Mutating an antibody against an acyl carrier protein

The target was an acyl carrier protein from Tissierellales, or possibly one domain of it. The site was a patch of helices and adjoining loops.

Target sequence: MDKKEIVQSLKKIFSKYFNIDEEFKEENFDKALTGFFSFDYSDLVYLYILIEEIFNITIDGRQLREYRFNTVNGIVKVVMESMPI

Starting antibody variable domains (Fv): VH: DVQLQESGPSLVKPSQTLSLTCSVTGDSIFPGAWSWIRKFPGNRLEYMGYVGYSGSTSYNPSLKSRISITRDTSKNQYYLDLNSVTTEDTATYYCANRSKTYWGQGTLVTVSA VL: DIVLTQSPATLSVTPGNSVSLSCRASQSVDFLLHWYQQKSHESPRLLIKAVSYLMSGIPSRFSGSGSGTDFTLSINSVETEDFGMYFCQQNYSKYPTFGGGTKLEIK

Here is the predicted structure of the unmutated complex.
Amino acid sequence: MDKKEIVQSLKKIFSKYFNIDEEFKEENFDKALTGFFSFDYSDLVYLYILIEEIFNITIDGRQLREYRFNTVNGIVKVVMESMPI
Amino acid sequence: DVQLQESGPSLVKPSQTLSLTCSVTGDSIFPGAWSWIRKFPGNRLEYMGYVGYSGSTSYNPSLKSRISITRDTSKNQYYLDLNSVTTEDTATYYCANRSKTYWGQGTLVTVSA
Amino acid sequence: DIVLTQSPATLSVTPGNSVSLSCRASQSVDFLLHWYQQKSHESPRLLIKAVSYLMSGIPSRFSGSGSGTDFTLSINSVETEDFGMYFCQQNYSKYPTFGGGTKLEIK
Repeated sequence: MDKKEIVQSLKKIFSKYFNIDEEFKEENFDKALTGFFSFDYSDLVYLYILIEEIFNITIDGRQLREYRFNTVNGIVKVVMESMPI
Repeated sequence: DVQLQESGPSLVKPSQTLSLTCSVTGDSIFPGAWSWIRKFPGNRLEYMGYVGYSGSTSYNPSLKSRISITRDTSKNQYYLDLNSVTTEDTATYYCANRSKTYWGQGTLVTVSA
Repeated sequence: DIVLTQSPATLSVTPGNSVSLSCRASQSVDFLLHWYQQKSHESPRLLIKAVSYLMSGIPSRFSGSGSGTDFTLSINSVETEDFGMYFCQQNYSKYPTFGGGTKLEIK
């Protein structure tokens, strides 16, 4: 799965589960989910659950800390690291 | 919908290699990662490792020199090889997807002379 | 390595009563703590993910709580189908570990 496919899947997740549509664009992908996107902690936990299930991956504590999971681009990096080269 | 099935010998002699196959139906090996977990007598569970979408692996350090997890994408099969087994490797062996929402039925492997 | 200690090892309960099962981690695992059920002659089944997220198809009498190092699985009004083993599991560290399990049995 390439970056474009990951981003399209994330767009659907943000729209369906968080009611975020217009704000989901590349210029905002390095902005904090807990800031610009107004996520609270429970939203982050729920997003974590959705990503593990939809992409069939496991996200460990190192990945959450190292890849800035609190940004769309950080999530893309986590998913790509858990997917094949 | 995904189903997993372990297969292989139920009895292995000490010092030999334990070899098991996990057959997956309903999904392909791509995308995703597939894990091996074992349950010892006395109900202790141990994560053994996984093989990822690209064929990359991650192993429990306690098994690092003895374990190999491989895959065959054309057969939707995952393989566990555990070298130099002892009676302490007697356990029920499970395969599971990485998120652990699907598990195989488990296969008991006894290591005995 | 992160050790998960479950207590009690065995919990005897009369159906209809409520119980709580404890899982204590040797260091913080954040929200990366999960619960599995394993009935006799069955494979483990993921019950609760990320402390408190109930998986699809799991009865609402199951709930999870806790944070950091101290976690609880609660079963409100235990039913006969609930007897079996319960395991917690963490994936905060690079290599997941499981608790030793709690056996829930009929009193």

Numbering runs sequentially along each chain, rather than by an antibody scheme. Nothing here was made or assayed; all structures and outcomes were computed. The starting antibody, which the model could not place confidently on the target, served as the first working design.

1. The first mutation was light-chain p.Tyr92Leu, in the binding loop CDR-L3, where the tyrosine had no dependable contacts yet. The variant was a poorer predicted binder and was dropped. Its placement remained uncertain, leaving no contacts to explain why.

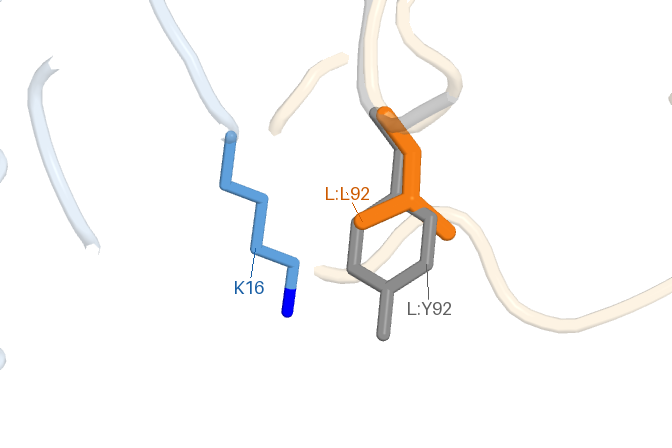
Light-chain p.Tyr92Leu near target Lys16, with the old binder overlaid on the new pose, the old side chain gray, the new one orange and the target blue. Here and below, any dashes link polar atoms that lie close in one sampled model; the discussion ignores those that don't recur across predictions.

2. Heavy-chain p.Ile29Leu in CDR-H1 came with heavy-chain p.Ser99Ala in CDR-H3, again without known contacts. The pair was predicted to stabilize the complex and became the working design. A defined pose emerged, with the Ala99 backbone hydrogen-bonded to target Asn56 and Leu29 making no consistent contact. Either mutation may have helped by shaping its loop.

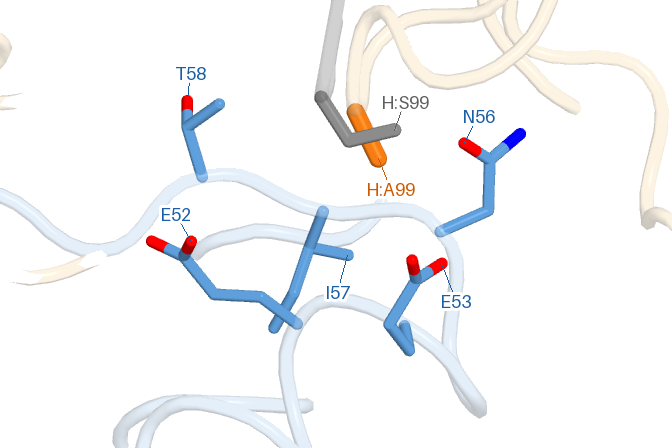
Heavy-chain p.Ser99Ala beside target Glu52, Asn56 and Thr58.

3. This step combined heavy-chain p.Arg98Asn and light-chain p.Leu32Asn. The arginine had packed against target Ile57 and hydrogen-bonded to Asn56, Thr58 and the Ser82 backbone; the leucine had rested on target Tyr48, Asp60 and Leu64. By the model, the variant was far less likely to bind, and it was discarded. The pose became unreliable, plausibly because asparagine offers neither arginine's reach nor leucine's greasy surface.

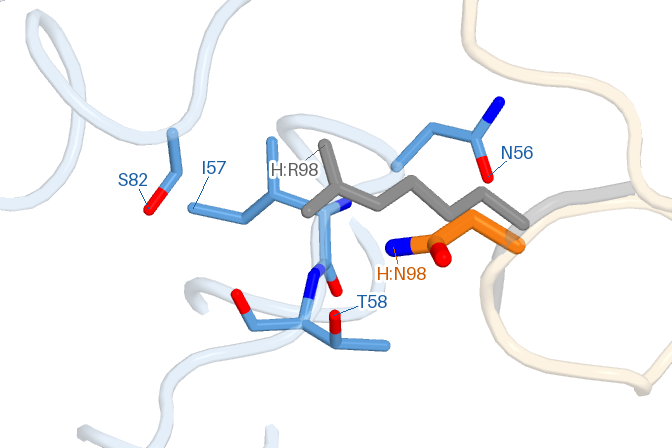
Heavy-chain p.Arg98Asn overlaid on the earlier pose, with target Asn56, Ile57, Thr58 and Ser82.

4. Next came heavy-chain p.Ala33Trp and light-chain p.Lys49Ile. The alanine's backbone had bonded to target Asn56, while the framework lysine lay against target Ile49 and formed a salt bridge with Glu52. The result, far inferior by the score, was rejected. No clear pose survived. Tryptophan may have crowded the loop, and isoleucine could not pair with an acid.

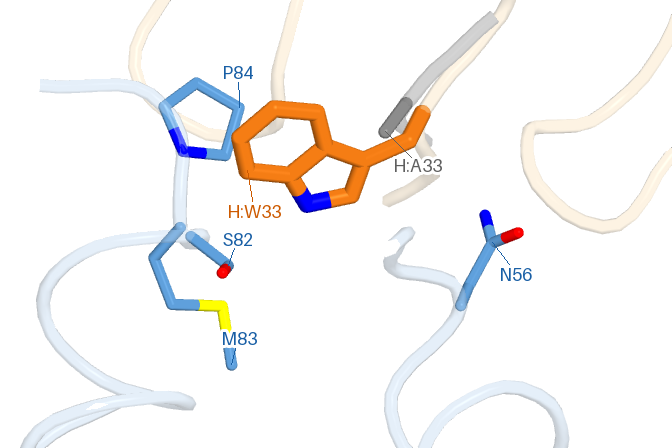
Heavy-chain p.Ala33Trp overlaid on the earlier pose, near target Asn56, Met83 and Pro84.

5. Heavy-chain p.Asn97Tyr replaced a hydrogen-bond partner of target Asn56, and light-chain p.Ala50Val replaced a methyl group nestled against target Tyr48 and Ile49. Together they were predicted to destabilize the complex severely, and neither was kept. The model lost its footing on the target, perhaps because one or both larger residues lacked room.

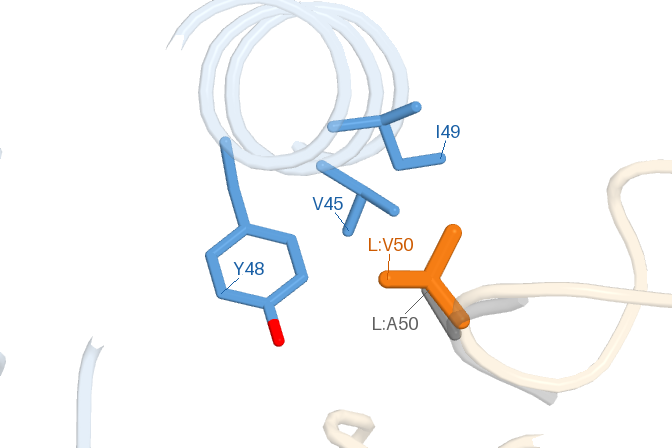
Light-chain p.Ala50Val overlaid on the earlier pose, with target Val45, Tyr48 and Ile49.

6. Heavy-chain p.Tyr50Glu changed a residue without persistent contacts, while light-chain p.Leu32Tyr revisited the leucine on target Tyr48, Asp60 and Leu64. This was a much poorer predicted binder, so the working design stood. Its pose was uncertain. Two unlike replacements had now fared badly at light-chain position 32, suggesting a fit particular to leucine, though neither came alone.

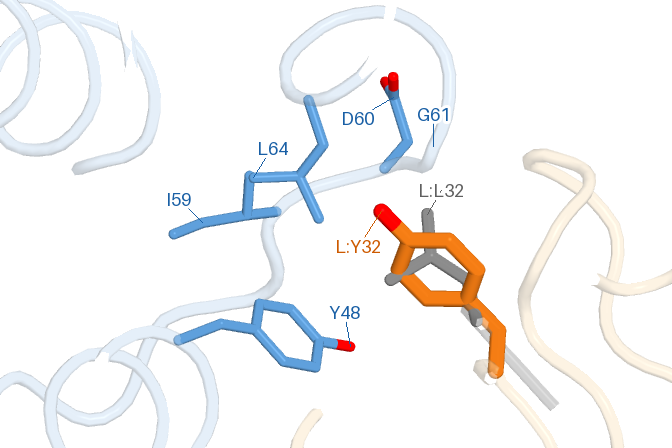
Light-chain p.Leu32Tyr among target Tyr48, Asp60 and Leu64.

7. Heavy-chain p.Ser56Gly removed a side chain touching target Pro84, and heavy-chain p.Ala99Pro altered a backbone bonded to target Asn56. The variant was inferior by the score and was set aside. It could not be placed reliably. Proline lacks an amide hydrogen and restricts the backbone, either of which could have upset that bond.

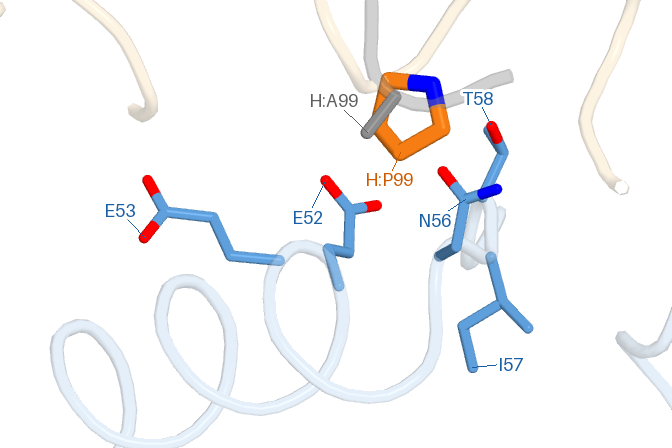
Heavy-chain p.Ala99Pro beside target Glu52, Asn56 and Thr58.

8. Light-chain p.Tyr53Arg and p.Tyr92Phe exchanged two tyrosines. The first had packed on target Tyr46 and Ile49; the second had packed and shared a backbone hydrogen bond with target Gly61, and also bonded to Arg65. Predicted binding was essentially unchanged, and the tyrosines stayed. Arg53 covered the same residues, while Phe92 kept the Gly61 contacts and traded the Arg65 bond for packing, so that bond seemed dispensable.

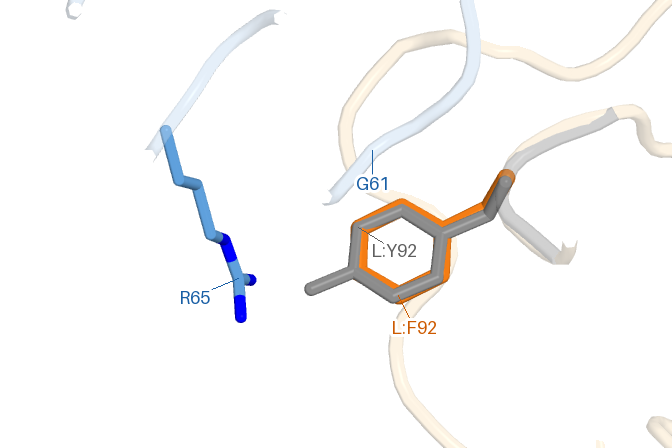
Light-chain p.Tyr92Phe with target Gly61 and Arg65.

9. Heavy-chain p.Ala33Gly trimmed a residue whose backbone bonded to target Asn56. The variant was more likely to bind, by the model, and became the working design. The bond persisted, and heavy-chain Asn97 and Arg98 now packed against Asn56 too. Losing the methyl probably let the loops close in, consistent with tryptophan's poor showing in step 4.

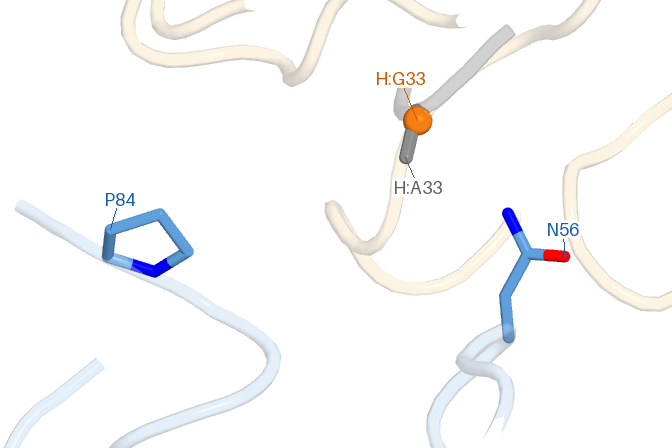
Heavy-chain p.Ala33Gly near target Asn56 and Pro84.

10. Light-chain p.Ser93Asp changed a serine that only grazed target Asp60. It was predicted to destabilize the complex and was not retained. The contact remained marginal, but repulsion between the two acids may have been responsible.

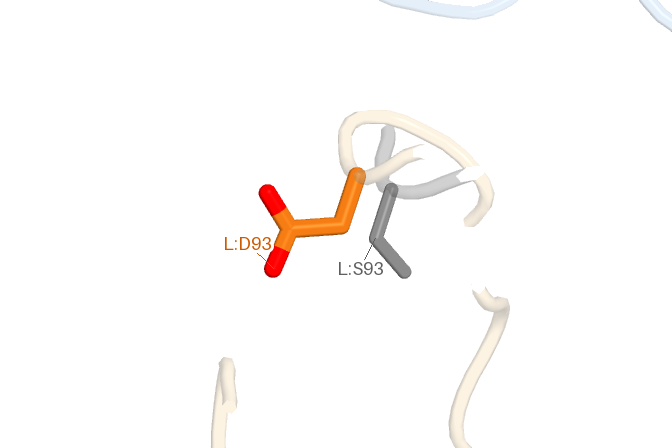
Light-chain p.Ser93Asp, with no target residue close enough to draw.

11. Heavy-chain p.Ala99Pro returned, now with light-chain p.Ala50Met. The heavy-chain alanine had bonded and packed with target Asn56, and the light-chain one had touched target Tyr48 and Ile49. The combination was far less likely to bind, by the model, and was abandoned. Again there was no trustworthy pose, fitting the idea that Asn56 needed an ordinary backbone and light-chain position 50 something small.

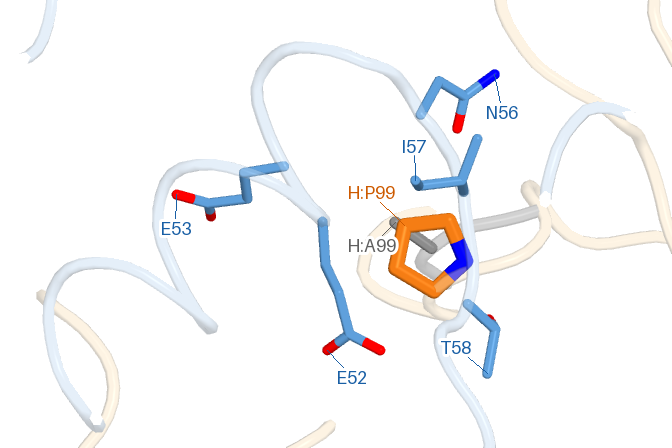
Heavy-chain p.Ala99Pro with target Asn56, Ile57 and Thr58.

12. Heavy-chain p.Phe30Ser removed a ring that had lain against target Met1 and Phe55. The outcome was a better predicted binder, which became the working design. Serine hydrogen-bonded to the Phe55 backbone, suggesting that a small polar group suited this spot better than hydrophobic bulk.

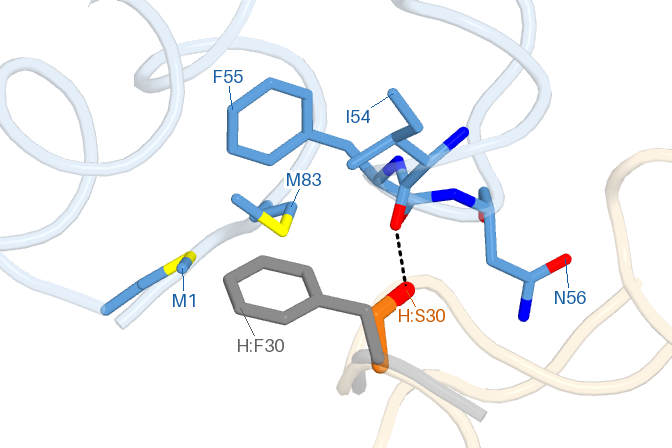
Heavy-chain p.Phe30Ser near target Met1, Phe55 and Asn56.

13. Heavy-chain p.Arg98Phe was paired with light-chain p.Phe31Tyr. The arginine had engaged target Asn56, Ile57 and the Ser82 backbone, and the phenylalanine had packed on target Val45, Tyr48 and Leu64. The pair was predicted to destabilize the complex greatly and was discarded. The pose lost definition. A ring could not supply arginine's side-chain hydrogen bonds, and the added hydroxyl may have been unwelcome in a nonpolar patch.

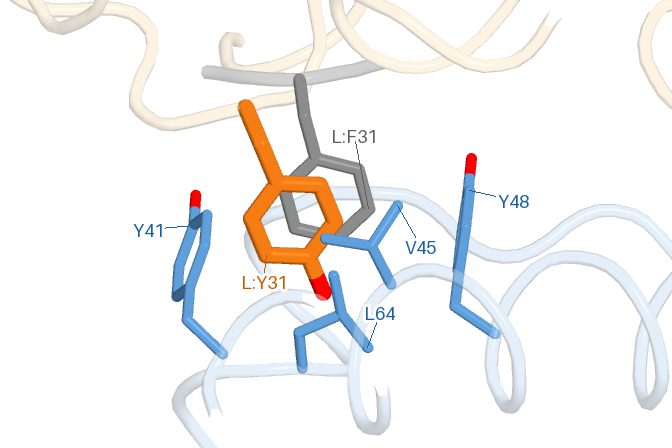
Light-chain p.Phe31Tyr among target Tyr41, Val45, Tyr48 and Leu64.

14. Light-chain p.Tyr53Met replaced the ring lying on target Tyr46 and Ile49. By the score it was far inferior, and tyrosine stayed. Methionine touched the same residues, light-chain Asn91 gained hydrogen bonds to target Tyr48 and Glu52, and heavy-chain Ser30 lost its bond. These shifts did not readily explain so large a drop.

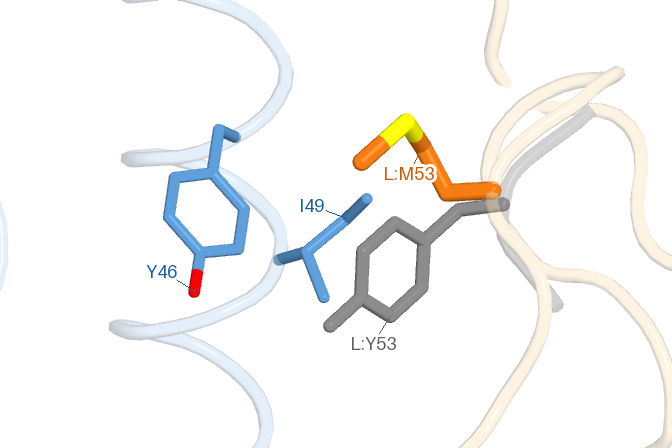
Light-chain p.Tyr53Met against target Tyr46 and Ile49.

15. Heavy-chain p.Ser30Trp came with light-chain p.Asn91Lys. The serine had bonded to the target Phe55 backbone, while the asparagine had brushed target Tyr48, Glu52 and the stretch from Thr58 to Gly61. A much poorer predicted binder resulted and was rejected. It had no settled pose, possibly from excess bulk at either position.

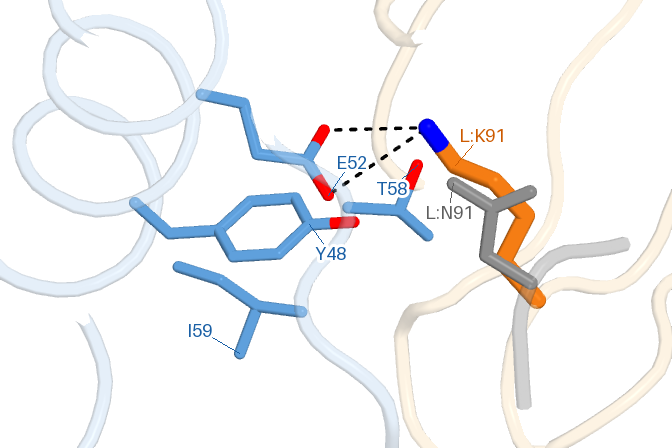
Light-chain p.Asn91Lys near target Tyr48, Glu52, Thr58 and Ile59.

16. Heavy-chain p.Ser56Leu changed a residue now only skimming target Pro84, and light-chain p.Asn91Ser changed that same lightly touching asparagine. The variant was superior by the score, and both mutations entered the working design. Leu56 packed on Pro84 and Ser91 brushed fewer residues, although heavy-chain Ser30 lost its hydrogen bond. Nonpolar contact with the proline, relief of crowding, or both may have helped.

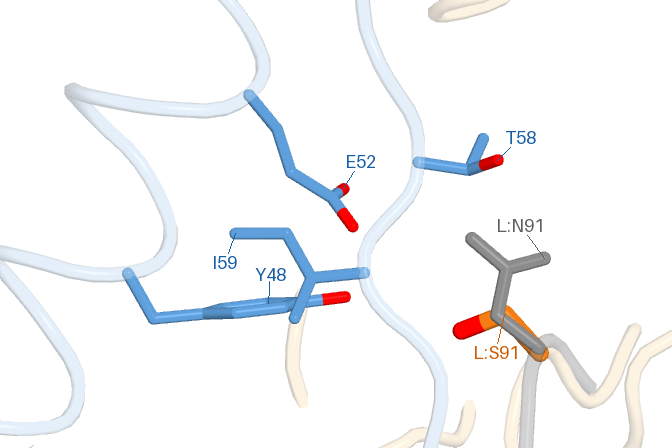
Light-chain p.Asn91Ser near target Tyr48, Glu52, Thr58 and Ile59.

17. Light-chain p.Lys49Phe replaced the lysine that packed on target Ile49 and paired with Glu52. The model judged it far less likely to bind, so lysine remained. The pose became uncertain, as with isoleucine in step 4. This mutation came alone, which pointed more firmly to the salt bridge.

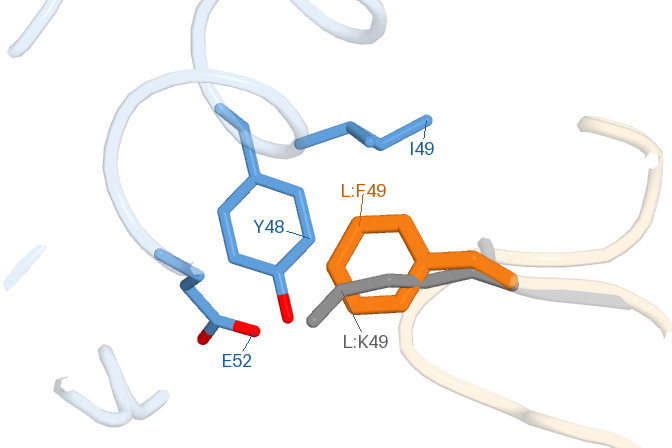
Light-chain p.Lys49Phe overlaid on the earlier pose, with target Tyr48, Ile49 and Glu52.

18. Heavy-chain p.Trp34Leu and light-chain p.Pro96Ile changed two residues without lasting target contacts. They were predicted to stabilize the complex and were kept. Neither new residue engaged the target, but heavy-chain Leu29 and Gly32 gained backbone bonds to target Asn56, and heavy-chain Pro31 packed on target Phe55. Heavy-chain Arg98 lost its bond to target Ser82. The benefit was probably indirect, through repositioning of CDR-H1.

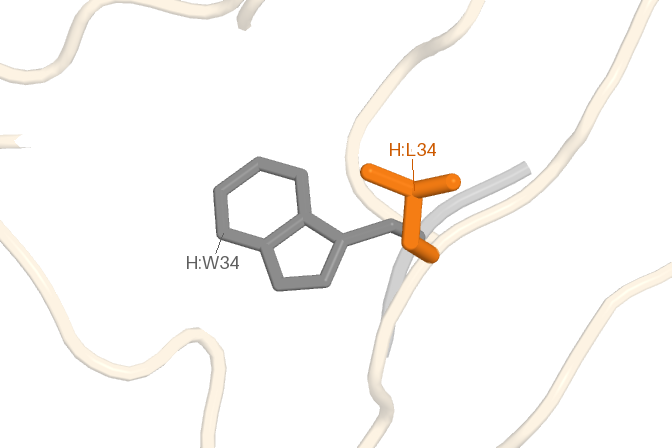
Heavy-chain p.Trp34Leu, with no target residue near enough to draw.

The design from step 18 was the best overall, a far better predicted binder than the start, with a confidently modelled interface. It carried heavy-chain Leu29, Ser30, Gly33, Leu34, Leu56 and Ala99, plus light-chain Ser91 and Ile96.

Final sequences: VH: DVQLQESGPSLVKPSQTLSLTCSVTGDSLSPGGLSWIRKFPGNRLEYMGYVGYSGLTSYNPSLKSRISITRDTSKNQYYLDLNSVTTEDTATYYCANRAKTYWGQGTLVTVSA VL: DIVLTQSPATLSVTPGNSVSLSCRASQSVDFLLHWYQQKSHESPRLLIKAVSYLMSGIPSRFSGSGSGTDFTLSINSVETEDFGMYFCQQSYSKYITFGGGTKLEIK

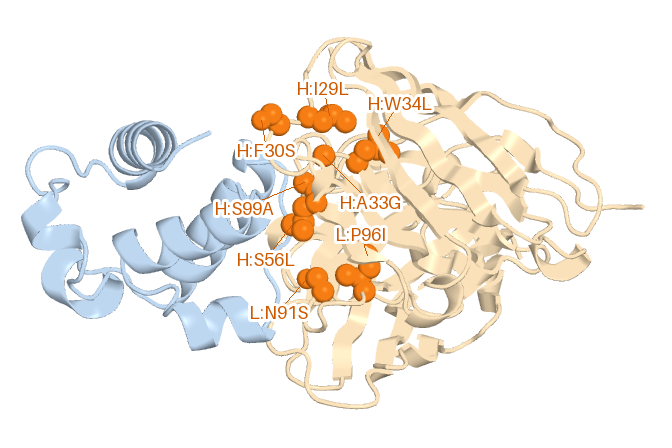
The final complex, with the target pale blue, the binder pale orange and side chains differing from the start as orange spheres.

The predictions favored close enclosure of target Asn56 by the backbones of heavy-chain Leu29, Gly32, Gly33, Arg98 and Ala99, joined by Asn97. That went with small residues at heavy-chain positions 30, 33 and 99, arginine at 98 to reach target Ile57 and Thr58, and nonpolar Pro31 and Leu56 against target Phe55, Met83 and Pro84.

On the helical face, they favored light-chain Lys49 opposite target Glu52, with light-chain Phe31, Leu32, a small Ala50 and Tyr53 covering target Val45, Tyr46, Tyr48, Ile49 and Leu64. An aromatic residue at light-chain position 92 suited target Gly61 and Arg65.

The clearest changes to avoid, each modelled alone, were light-chain phenylalanine at 49, methionine at 53, leucine at 92 and aspartate at 93. Paired mutations also argued, less certainly, against proline at heavy-chain 99 and added bulk at heavy-chain 30, 33 and 97 or light-chain 32, 50 and 91.